# Fitting an antibody to the helical face of a Pseudomonas DUF6572 protein

A phenylalanine projected from one helix of the target, a DUF6572 domain-containing protein from Pseudomonas, into a cluster of aromatic side chains on an antibody Fv. Every structure and outcome here came from computer prediction, and none was tested experimentally.

Target: MPLDNPGVIDLVSLSPTANEVIVHIVATEPWGEVQLFQLQEKLKGTVAFTADGQLERDYPEATGKQKAIEIRTDFPTSESVEKFISAARKHWCDPEGVRLSVIVQGSHAI

Starting Fv: VH: EVKLVESGGGLVAPGGSLKLSCAASGFDFDFSSMSWVRQTPEKRLEWVAYIFGIINLKYYPDTVKGRFTISRDNAKNTLYLQMSSLKSEDTAIYYCIRHGPLRDYWGQGTTLTVSS VL: DVLMTQTPLSLPVSLGDQASISCRSSQTLVGSNGFTNLEWYLQKPGQSPKLLIYRVSKRASGVPDRFSGSGSGTDFTLKISRVEAEDLGVYYCFQDYMGRLTFGGGTKLEIK

Predicted structure:
């Protein structure tokens, strides 16, 4: 499940209120250079999964829904991570109609 | 359209140095990770350097570590490979590669010959 | 590092034949969703390598449908359903794991 498995989708969920399918990327380590590189590789595979029809094949209920990728991180993002996410949203996700978001979760809230 | 043009190849004596350039356009250069790959006269393809776009994190195989340096100039949209202590086994065609989200893009190559 | 082993090294064919080239990795390349950073390239004489197949099975733009890629885990195959003269050259498989790139040794597709 961690970022060190770039070829694995961590979780797919449906948002009942937004008519949206959300593909989750889970980050459980503090952000350093290794984790940012792992995020790059994981996000490349995740965008491909959402954009090339594989999502709908594995989850038929996603057909016709708006697609999103959500990075769920246990640690606050660094400036470098934020720059990467902003650029990836602009250059990888937006052209495919995929919403990209980051949620910092559970600093002490589980 | 992604466009990559390598230059700076030539003939160099053993122990010499040379800097290759790759002029890039058609993508966000600052964001993109890039590589140098070479093809030997025996037609083997070998990776020689990788640079991560955002933070300039760099990787090299042991065969060139300490002798080759990958770098980039974001203002000029240009990738570089500085090569030093050149050996005859460094003779190859050197290709610049841009790593896209779905696929990789290759330049046309520039030739380095290391010969006495 | 991931070692890529390509067979055969030379593949003599007649035009119109079906051709099959194998690539085996020393480690599993596949994520469970089928997106594997495994590519196939064709290099014709005097040219740079050109992408044919990316992510195991996706044809690059302009690549005829007689080319197909398949495989999972450690075993990958490129097939040409009917070889044409423009298909002759050297084929390479390629993988990228965390910025460490490795290539197969090449397969020369040539006329018998």
């Amino acid at each position: 499940m961690p970022l060190d498995n770039p070829g694995v989708i961590d979780l797919v969920s449906l948002s009942p209120t937004a008519n949206e399918v959300i593909v989750h990327i889970v980050a459980t380590e503090p952000w350093g250079e290794v984790q940012l590189f792992q995020l790059q590789e994981k996000l490349k595979g995740t965008v491909a999964f959402t954009a090339d029809g594989q999502l709908e094949r594995d989850y038929p209920e996603a057909t016709g829904k708006q697609k999103a990728i959500e990075i769920r991180t246990d640690f606050p993002t660094s400036e470098s991570v934020e720059k990467f996410i902003s650029a990836a949203r602009k250059h990888w996700c937006d052209p495919e109609g995929v919403r990209l978001s980051v949620i910092v979760q559970g600093s002490h809230a589980i | 359209e992604v466009k990559l043009v390598e230059s700076g190849g030539g003939l160099v004596a053993p122990g010499g140095s040379l800097k290759l350039s790759c002029a890039a356009s058609g993508f966000d250069f600052d964001f993109s990770s890039m590589s140098w790959v070479r093809q030997t006269p025996e037609k083997r393809l070998e990776w020689v350097a990788y640079i991560f776009g955002i933070i300039n994190l760099k990787y090299y195989p042991d065969t060139v570590k300490g002798r080759f340096t990958i770098s980039r100039d974001n203002a000029k949209n240009t990738l570089y490979l500085q090569m030093s202590s050149l050996k005859s086994e460094d003779t190859a065609i050197y290709y610049c590669i841009r790593h896209g989200p779905l696929r990789d893009y290759w330049g046309q190559g520039t030739t380095l010959t290391v010969s006495s | 590092d991931v070692l890529m082993t390509q067979t055969p090294l030379s593949l003599p064919v007649s035009l119109g034949d079906q051709a099959s080239i194998s690539c085996r990795s020393s480690q599993t390349l596949v994520g469970s969703n089928g997106f594997t950073n495994l590519e196939w390239y064709l290099q014709k004489p005097g040219q740079s390598p050109k992408l044919l197949i990316y992510r195991v099975s996706k044809r690059a733009s302009g690549v005829p449908d007689r080319f197909s890629g398949s495989g999972s885990g450690t075993d990958f195959t490129l097939k040409i359903s009917r070889v044409e003269a423009e298909d002759l050259g050297v084929y390479y498989c390629f993988q990228d794991y965390m910025g460490r790139l490795t290539f197969g040794g090449g397969t020369k597709l040539e006329i018998k």

Numbering is sequential along each chain. Binder residues are labelled VH or VL, and the rest, including that phenylalanine, Phe37, belong to the target. Each variant was made from the best design so far, called the parent.

## Phe37 and the Trp92 patch

The first variant combined VH Y59L with VL Y97D and G99Y. VH Tyr59 had rested against Phe37, while VL Tyr97 grazed Asp4 and VL Gly99 grazed Phe37. The predicted effect was strongly negative. No reliable binding pose emerged, perhaps because the packing around Phe37 was disturbed.

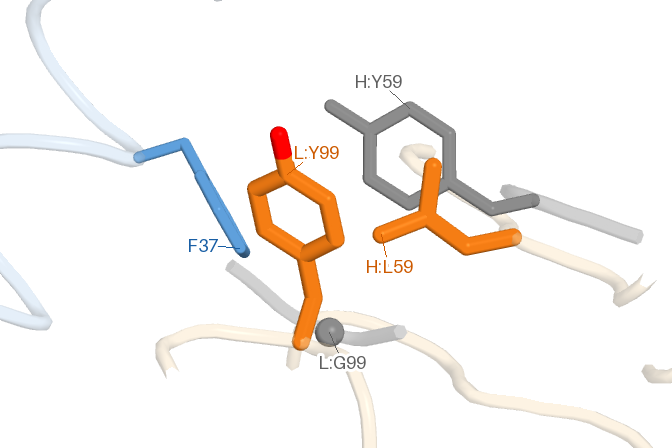
VL G99Y and VH Y59L beside Phe37, with old side chains in gray, new ones in orange and the target in blue. Each close-up shows one of several predicted models, with close polar atoms joined by dashes; the text counts only contacts that most of the models share.

Next came VH F31Y, Y50R and L102Y. VH Phe31 had nestled among Phe84, Ala87, Ala88, His91 and Trp92. VH Tyr50 had touched Phe37 and hydrogen-bonded to Gln40, and VH Leu102 had met Ala48. Together the mutations had a large negative predicted effect, and the Fv could not be placed with confidence. Added polarity and bulk may have suited these mostly nonpolar surfaces poorly.

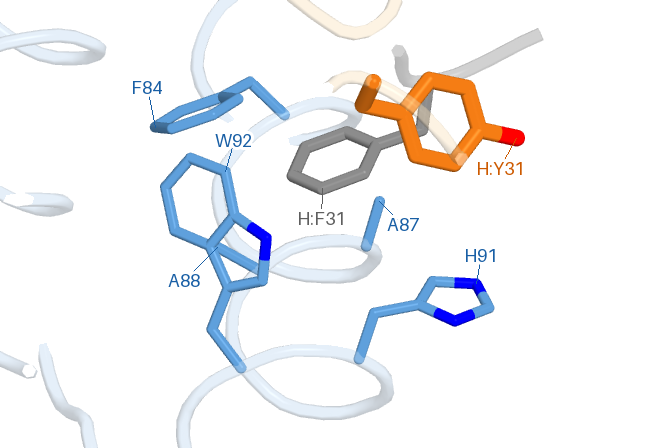
VH F31Y with Phe84, Ala87, Ala88, His91 and Trp92.

VH I54T, VL G31Q and VL M98T replaced an isoleucine against Phe84, a glycine skimming Gly7, and a methionine lying across Phe37, Gln38 and Glu41. The predicted effect was negative. The pose was uncertain, though threonine plausibly offered too little hydrophobic surface.

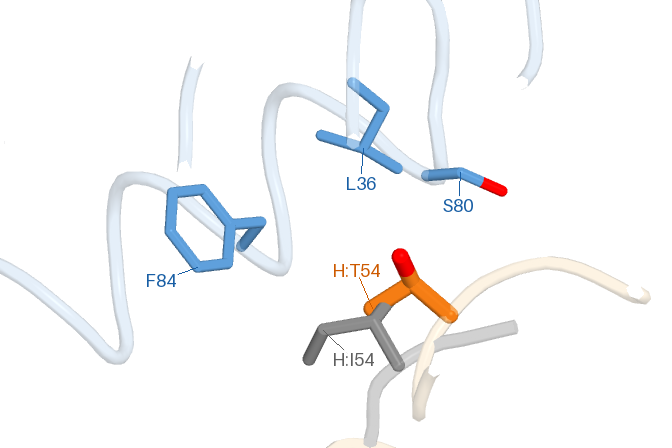
VH I54T near Leu36, Ser80 and Phe84.

Another variant joined VH Y59L to VL N33F and G99D. VL Asn33 had leaned on Ile9 and Phe49, and the other two positions bordered Phe37. Here too the predicted effect was negative, with no dependable pose to show why.

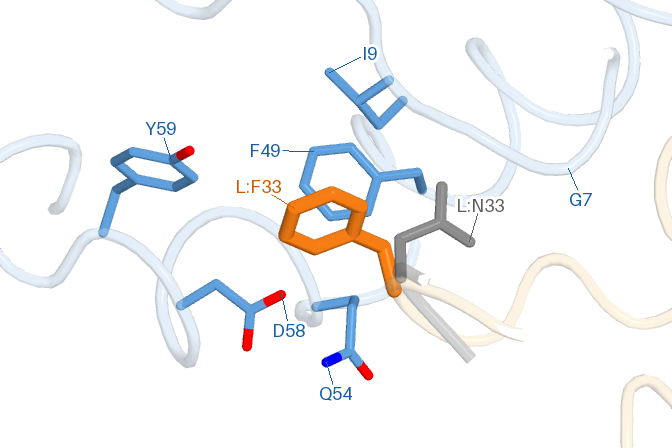
VL N33F with target residues including Gly7, Ile9 and Phe49.

VH F31I and S33T altered the ring in the Trp92 patch and a serine hydrogen-bonded to Gln40. The pair had a negative predicted effect and left the binding geometry unresolved. Both new side chains branch close to the backbone, which may have made them awkward substitutes.

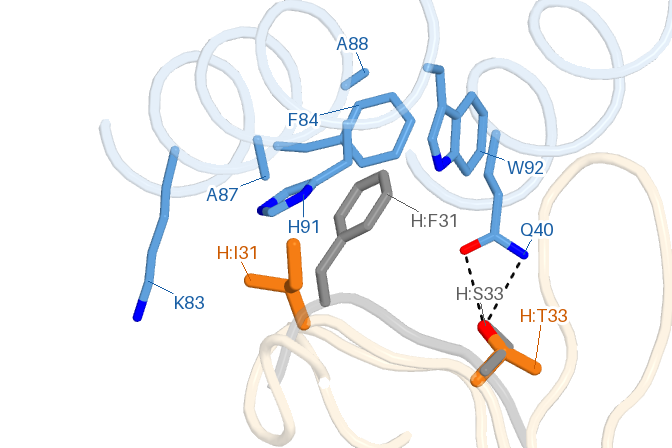
VH F31I and S33T with Gln40, Phe84, His91 and Trp92.

## Glu33 and the target's N-terminal loop

VH I55T was paired with VL F35N. The isoleucine, in CDR-H2, had lain against Glu33 and Leu36, and the phenylalanine, in CDR-L1, against Gly45. The predicted effect was strongly positive, and this variant became the parent.

VH Thr55 hydrogen-bonded to Glu33, while VL Asn35 only brushed Gly45 and Ala48. Elsewhere, VH Leu57 reached Phe37 and VL Ser32 gained a hydrogen bond to the Ile9 backbone. A hydroxyl probably suited the glutamate better than a hydrocarbon did, but either mutation could have driven the gain.

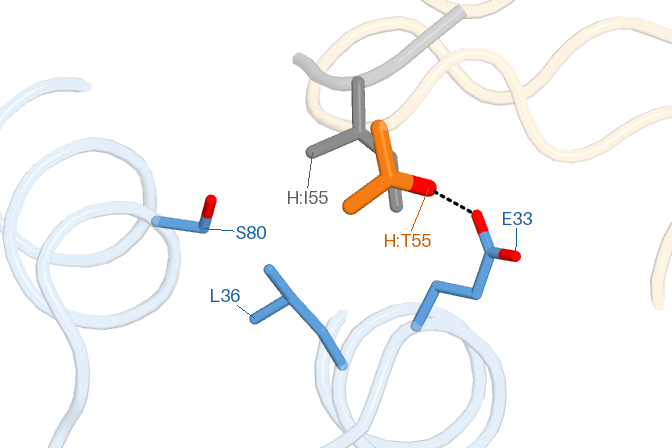
VH I55T with Glu33, Leu36 and Ser80.

VH L57E, VH P101V and VL N33F followed. VH Leu57 had contacted Glu33, Val34 and Phe37, and VH Pro101 had met Trp92. VL Asn33 had touched Gly7, Ile9 and Phe49, sharing a backbone hydrogen bond with Gly7. A large negative effect was predicted.

VH Val101 and VL Phe33 both spread over more of the target, but VH Glu57 scarcely reached Phe37. The Gly7 bond disappeared, and VH Tyr50 lost hold of Phe37 and Gln40. Repulsion between the new glutamate and Glu33 may have contributed.

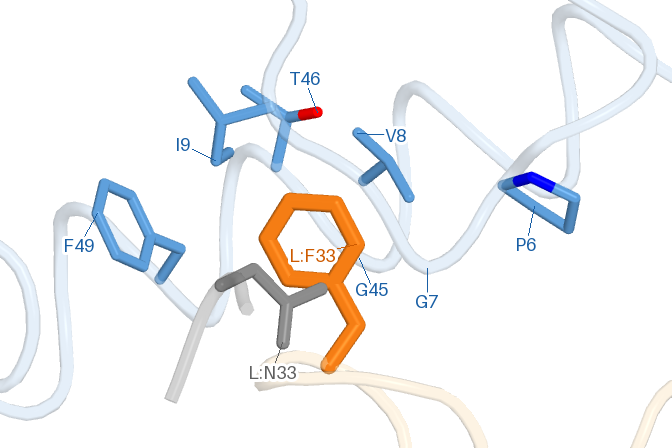
VL N33F near Pro6, Gly7, Ile9 and Phe49, with the old binder overlaid on the new pose.

VH Y50S, VL N33S and VL Y97N shortened the tyrosine at Phe37 and Gln40, the asparagine at Gly7, Ile9 and Phe49, and a tyrosine now resting on Pro6. The predicted effect was sharply negative. No trustworthy pose remained, possibly because so much packing surface was removed at once.

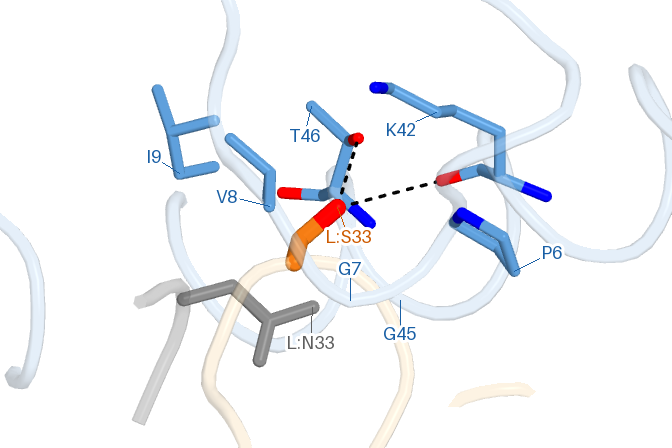
VL N33S near target residues Pro6 to Ile9, Gly45 and Thr46.

VH F31N and P101V changed the phenylalanine and proline that both lay against Trp92. Their predicted effect was also strongly negative, with no settled pose. Every variant replacing VH Phe31 had fared worse, suggesting that the patch preferred a nonpolar ring, although that position was never mutated alone.

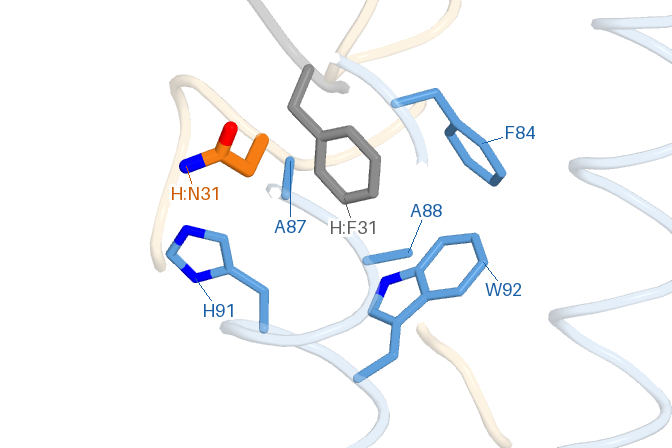
VH F31N among Phe84, Ala87, Ala88, His91 and Trp92.

## The light-chain rim and the heavy-chain loops

VL V30S and A60E, in CDR-L1 and CDR-L2, replaced residues with no consistent target contact. The predicted effect was positive, and both mutations passed into the parent. Neither new residue engaged the target steadily, so the contacts did not explain the gain.

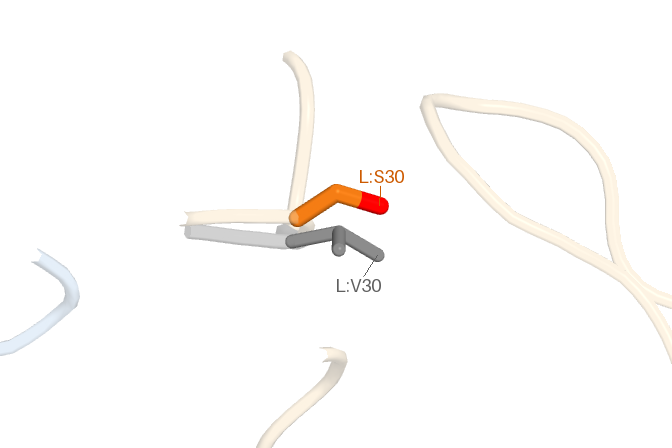
VL V30S, with no target residue close enough to draw.

The next set was VH F52A, I54Y and H99F. VH Phe52 had covered Leu36, Phe37 and Gln40, VH Ile54 had met Leu36, Ser80 and Phe84, and VH His99 had no regular partner. The predicted effect came out negative.

VH Ala52 kept only Phe37, and VH Phe99 grazed Lys44. VH Tyr54 lay against Leu36, Lys83 and Phe84 and hydrogen-bonded to the Ser80 backbone. However, VH Tyr50 lost its Gln40 bond and VH Thr55 its packing against Glu33, so the new rings may have displaced useful contacts.

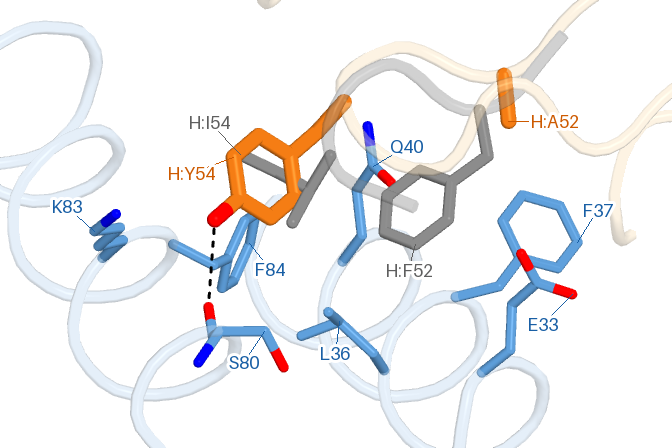
VH I54Y and F52A with Leu36, Phe37, Ser80 and Phe84.

VH F52A then returned alongside VH G100T and D104N in CDR-H3, where the glycine had skimmed Lys44 and the aspartate had no lasting contact. This combination had a positive predicted effect and became the parent.

VH Ala52 again touched Phe37, VH Thr100 only brushed Lys44, and VH Asn104 found no partner. VH Pro101 gained Lys44 and Val47, and VH Thr55 picked up Leu36 as VH Ile54 left Leu36 and Ser80. VL Asp96 also no longer sat close to the like-charged Glu41. The benefit may have come from this wider resettling, and it could not be assigned to the alanine.

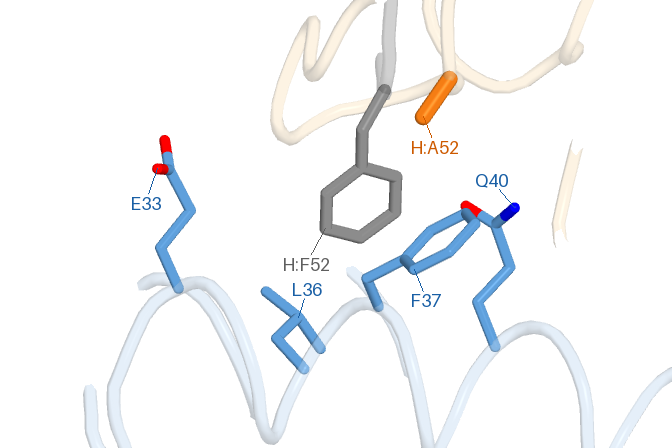
VH F52A with Glu33, Leu36, Phe37 and Gln40.

## The His91 and Asp52 edges

VH D28E and Y59F modified an aspartate hydrogen-bonded to His91 and a tyrosine against Phe37. The predicted effect was roughly neutral, and the parent stayed. VH Glu28 touched His91 without the bond and VH Phe59 still met Phe37, hinting that neither that bond nor the tyrosine hydroxyl was essential.

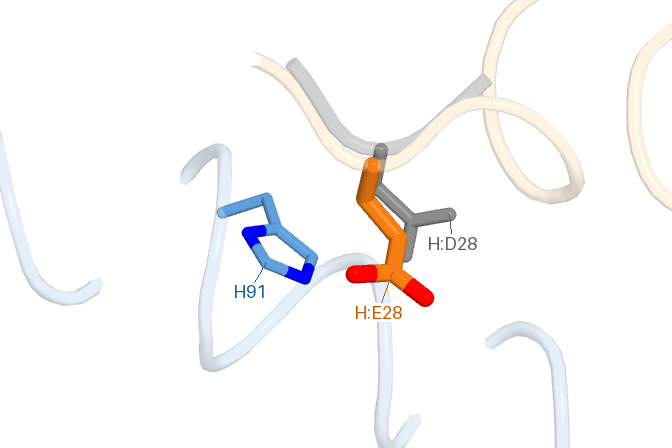
VH D28E beside His91.

VL R55Y and Y97L removed an arginine that touched Ala48 and formed a salt bridge with Asp52, along with the tyrosine on Pro6. A negative effect was predicted. VL Tyr55 kept Ala48 but lost the bridge, VL Leu97 hardly reached Pro6, and VH Leu102 slipped off Ala51. These uncompensated losses probably added up.

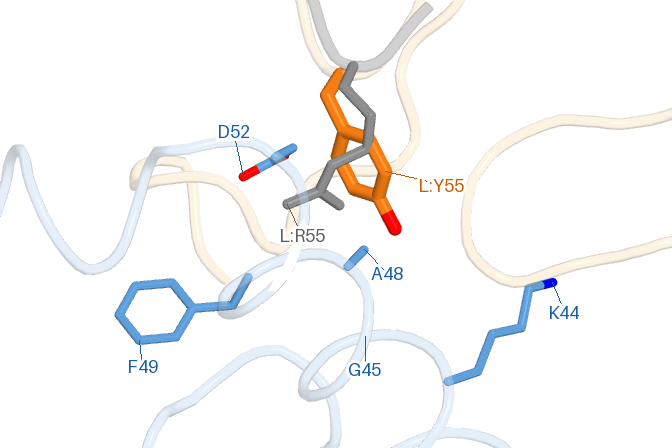
VL R55Y with Ala48, Phe49 and Asp52.

VH L102M came with VL G34Y and R55I. The leucine had contacted Ala48 and Ala51, the glycine had grazed Gln54, and the arginine had engaged Ala48 and Asp52. The predicted effect was about neutral, so the parent was retained.

VH Met102 extended to Asp52 and Glu96, while VL Tyr34 met Gly7 and Val8 and made a backbone hydrogen bond to Gln54. VL Ile55 touched Asp52 without a salt bridge, and CDR-L1 rearranged its bonds to Gly7 and Ile9. The new contacts may have offset the missing charge pair.

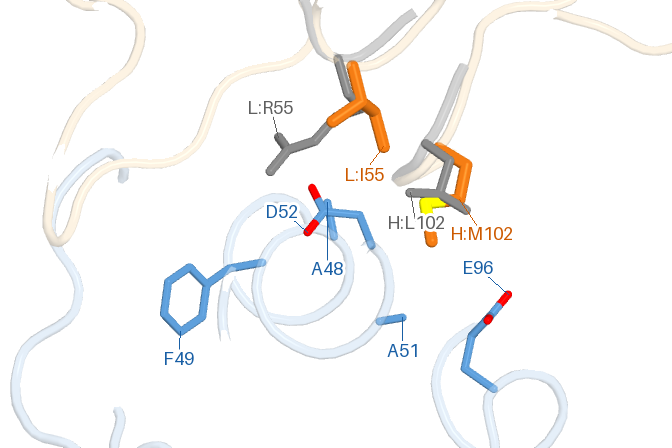
VH L102M and VL R55I with Ala48, Ala51, Asp52 and Glu96.

## The whole interface

The best design carried VH F52A, I55T, G100T and D104N with VL V30S, F35N and A60E. Their combined predicted effect was strongly positive, and the interface was modelled with confidence.

Final Fv: VH: EVKLVESGGGLVAPGGSLKLSCAASGFDFDFSSMSWVRQTPEKRLEWVAYIAGITNLKYYPDTVKGRFTISRDNAKNTLYLQMSSLKSEDTAIYYCIRHTPLRNYWGQGTTLTVSS VL: DVLMTQTPLSLPVSLGDQASISCRSSQTLSGSNGNTNLEWYLQKPGQSPKLLIYRVSKRESGVPDRFSGSGSGTDFTLKISRVEAEDLGVYYCFQDYMGRLTFGGGTKLEIK

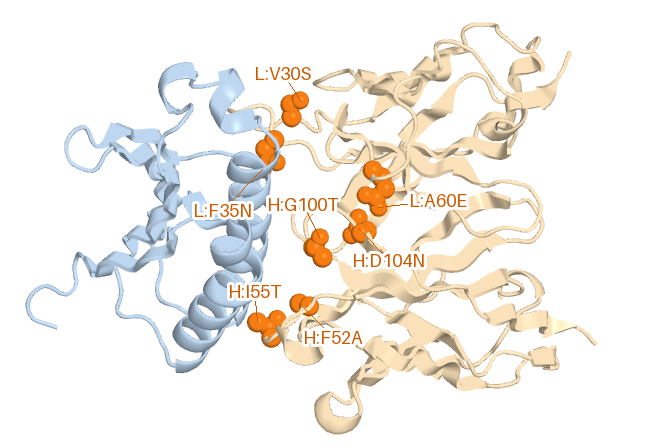
The final complex, with the target in pale blue, the binder in pale orange and mutated side chains as orange spheres.

The predictions favored keeping two hydrophobic anchors. One was VH Phe31 in the patch between Phe84 and Trp92, with VH Pro101 also against Trp92. The other surrounded Phe37 with VH Tyr50, VH Leu57, an aromatic ring at VH 59 and VL Met98, while VH 52 could be small.

Around these anchors they favored matched polar partners: VH Ser33 and Tyr50 for Gln40, VL Ser32 and Asn35 for the target's backbone, VL Asp96 for Lys44, and VL Arg55 for Asp52 unless other contacts compensated. Threonine suited VH 55 beside Glu33, though its hydrogen bond was absent from the final model.

They disfavored combinations that replaced VH Phe31 or Tyr50, put an acid near Glu33, or added bulk at the expense of the VH Tyr50 bond to Gln40. Because mutations always came in groups, each single-position preference remained an inference.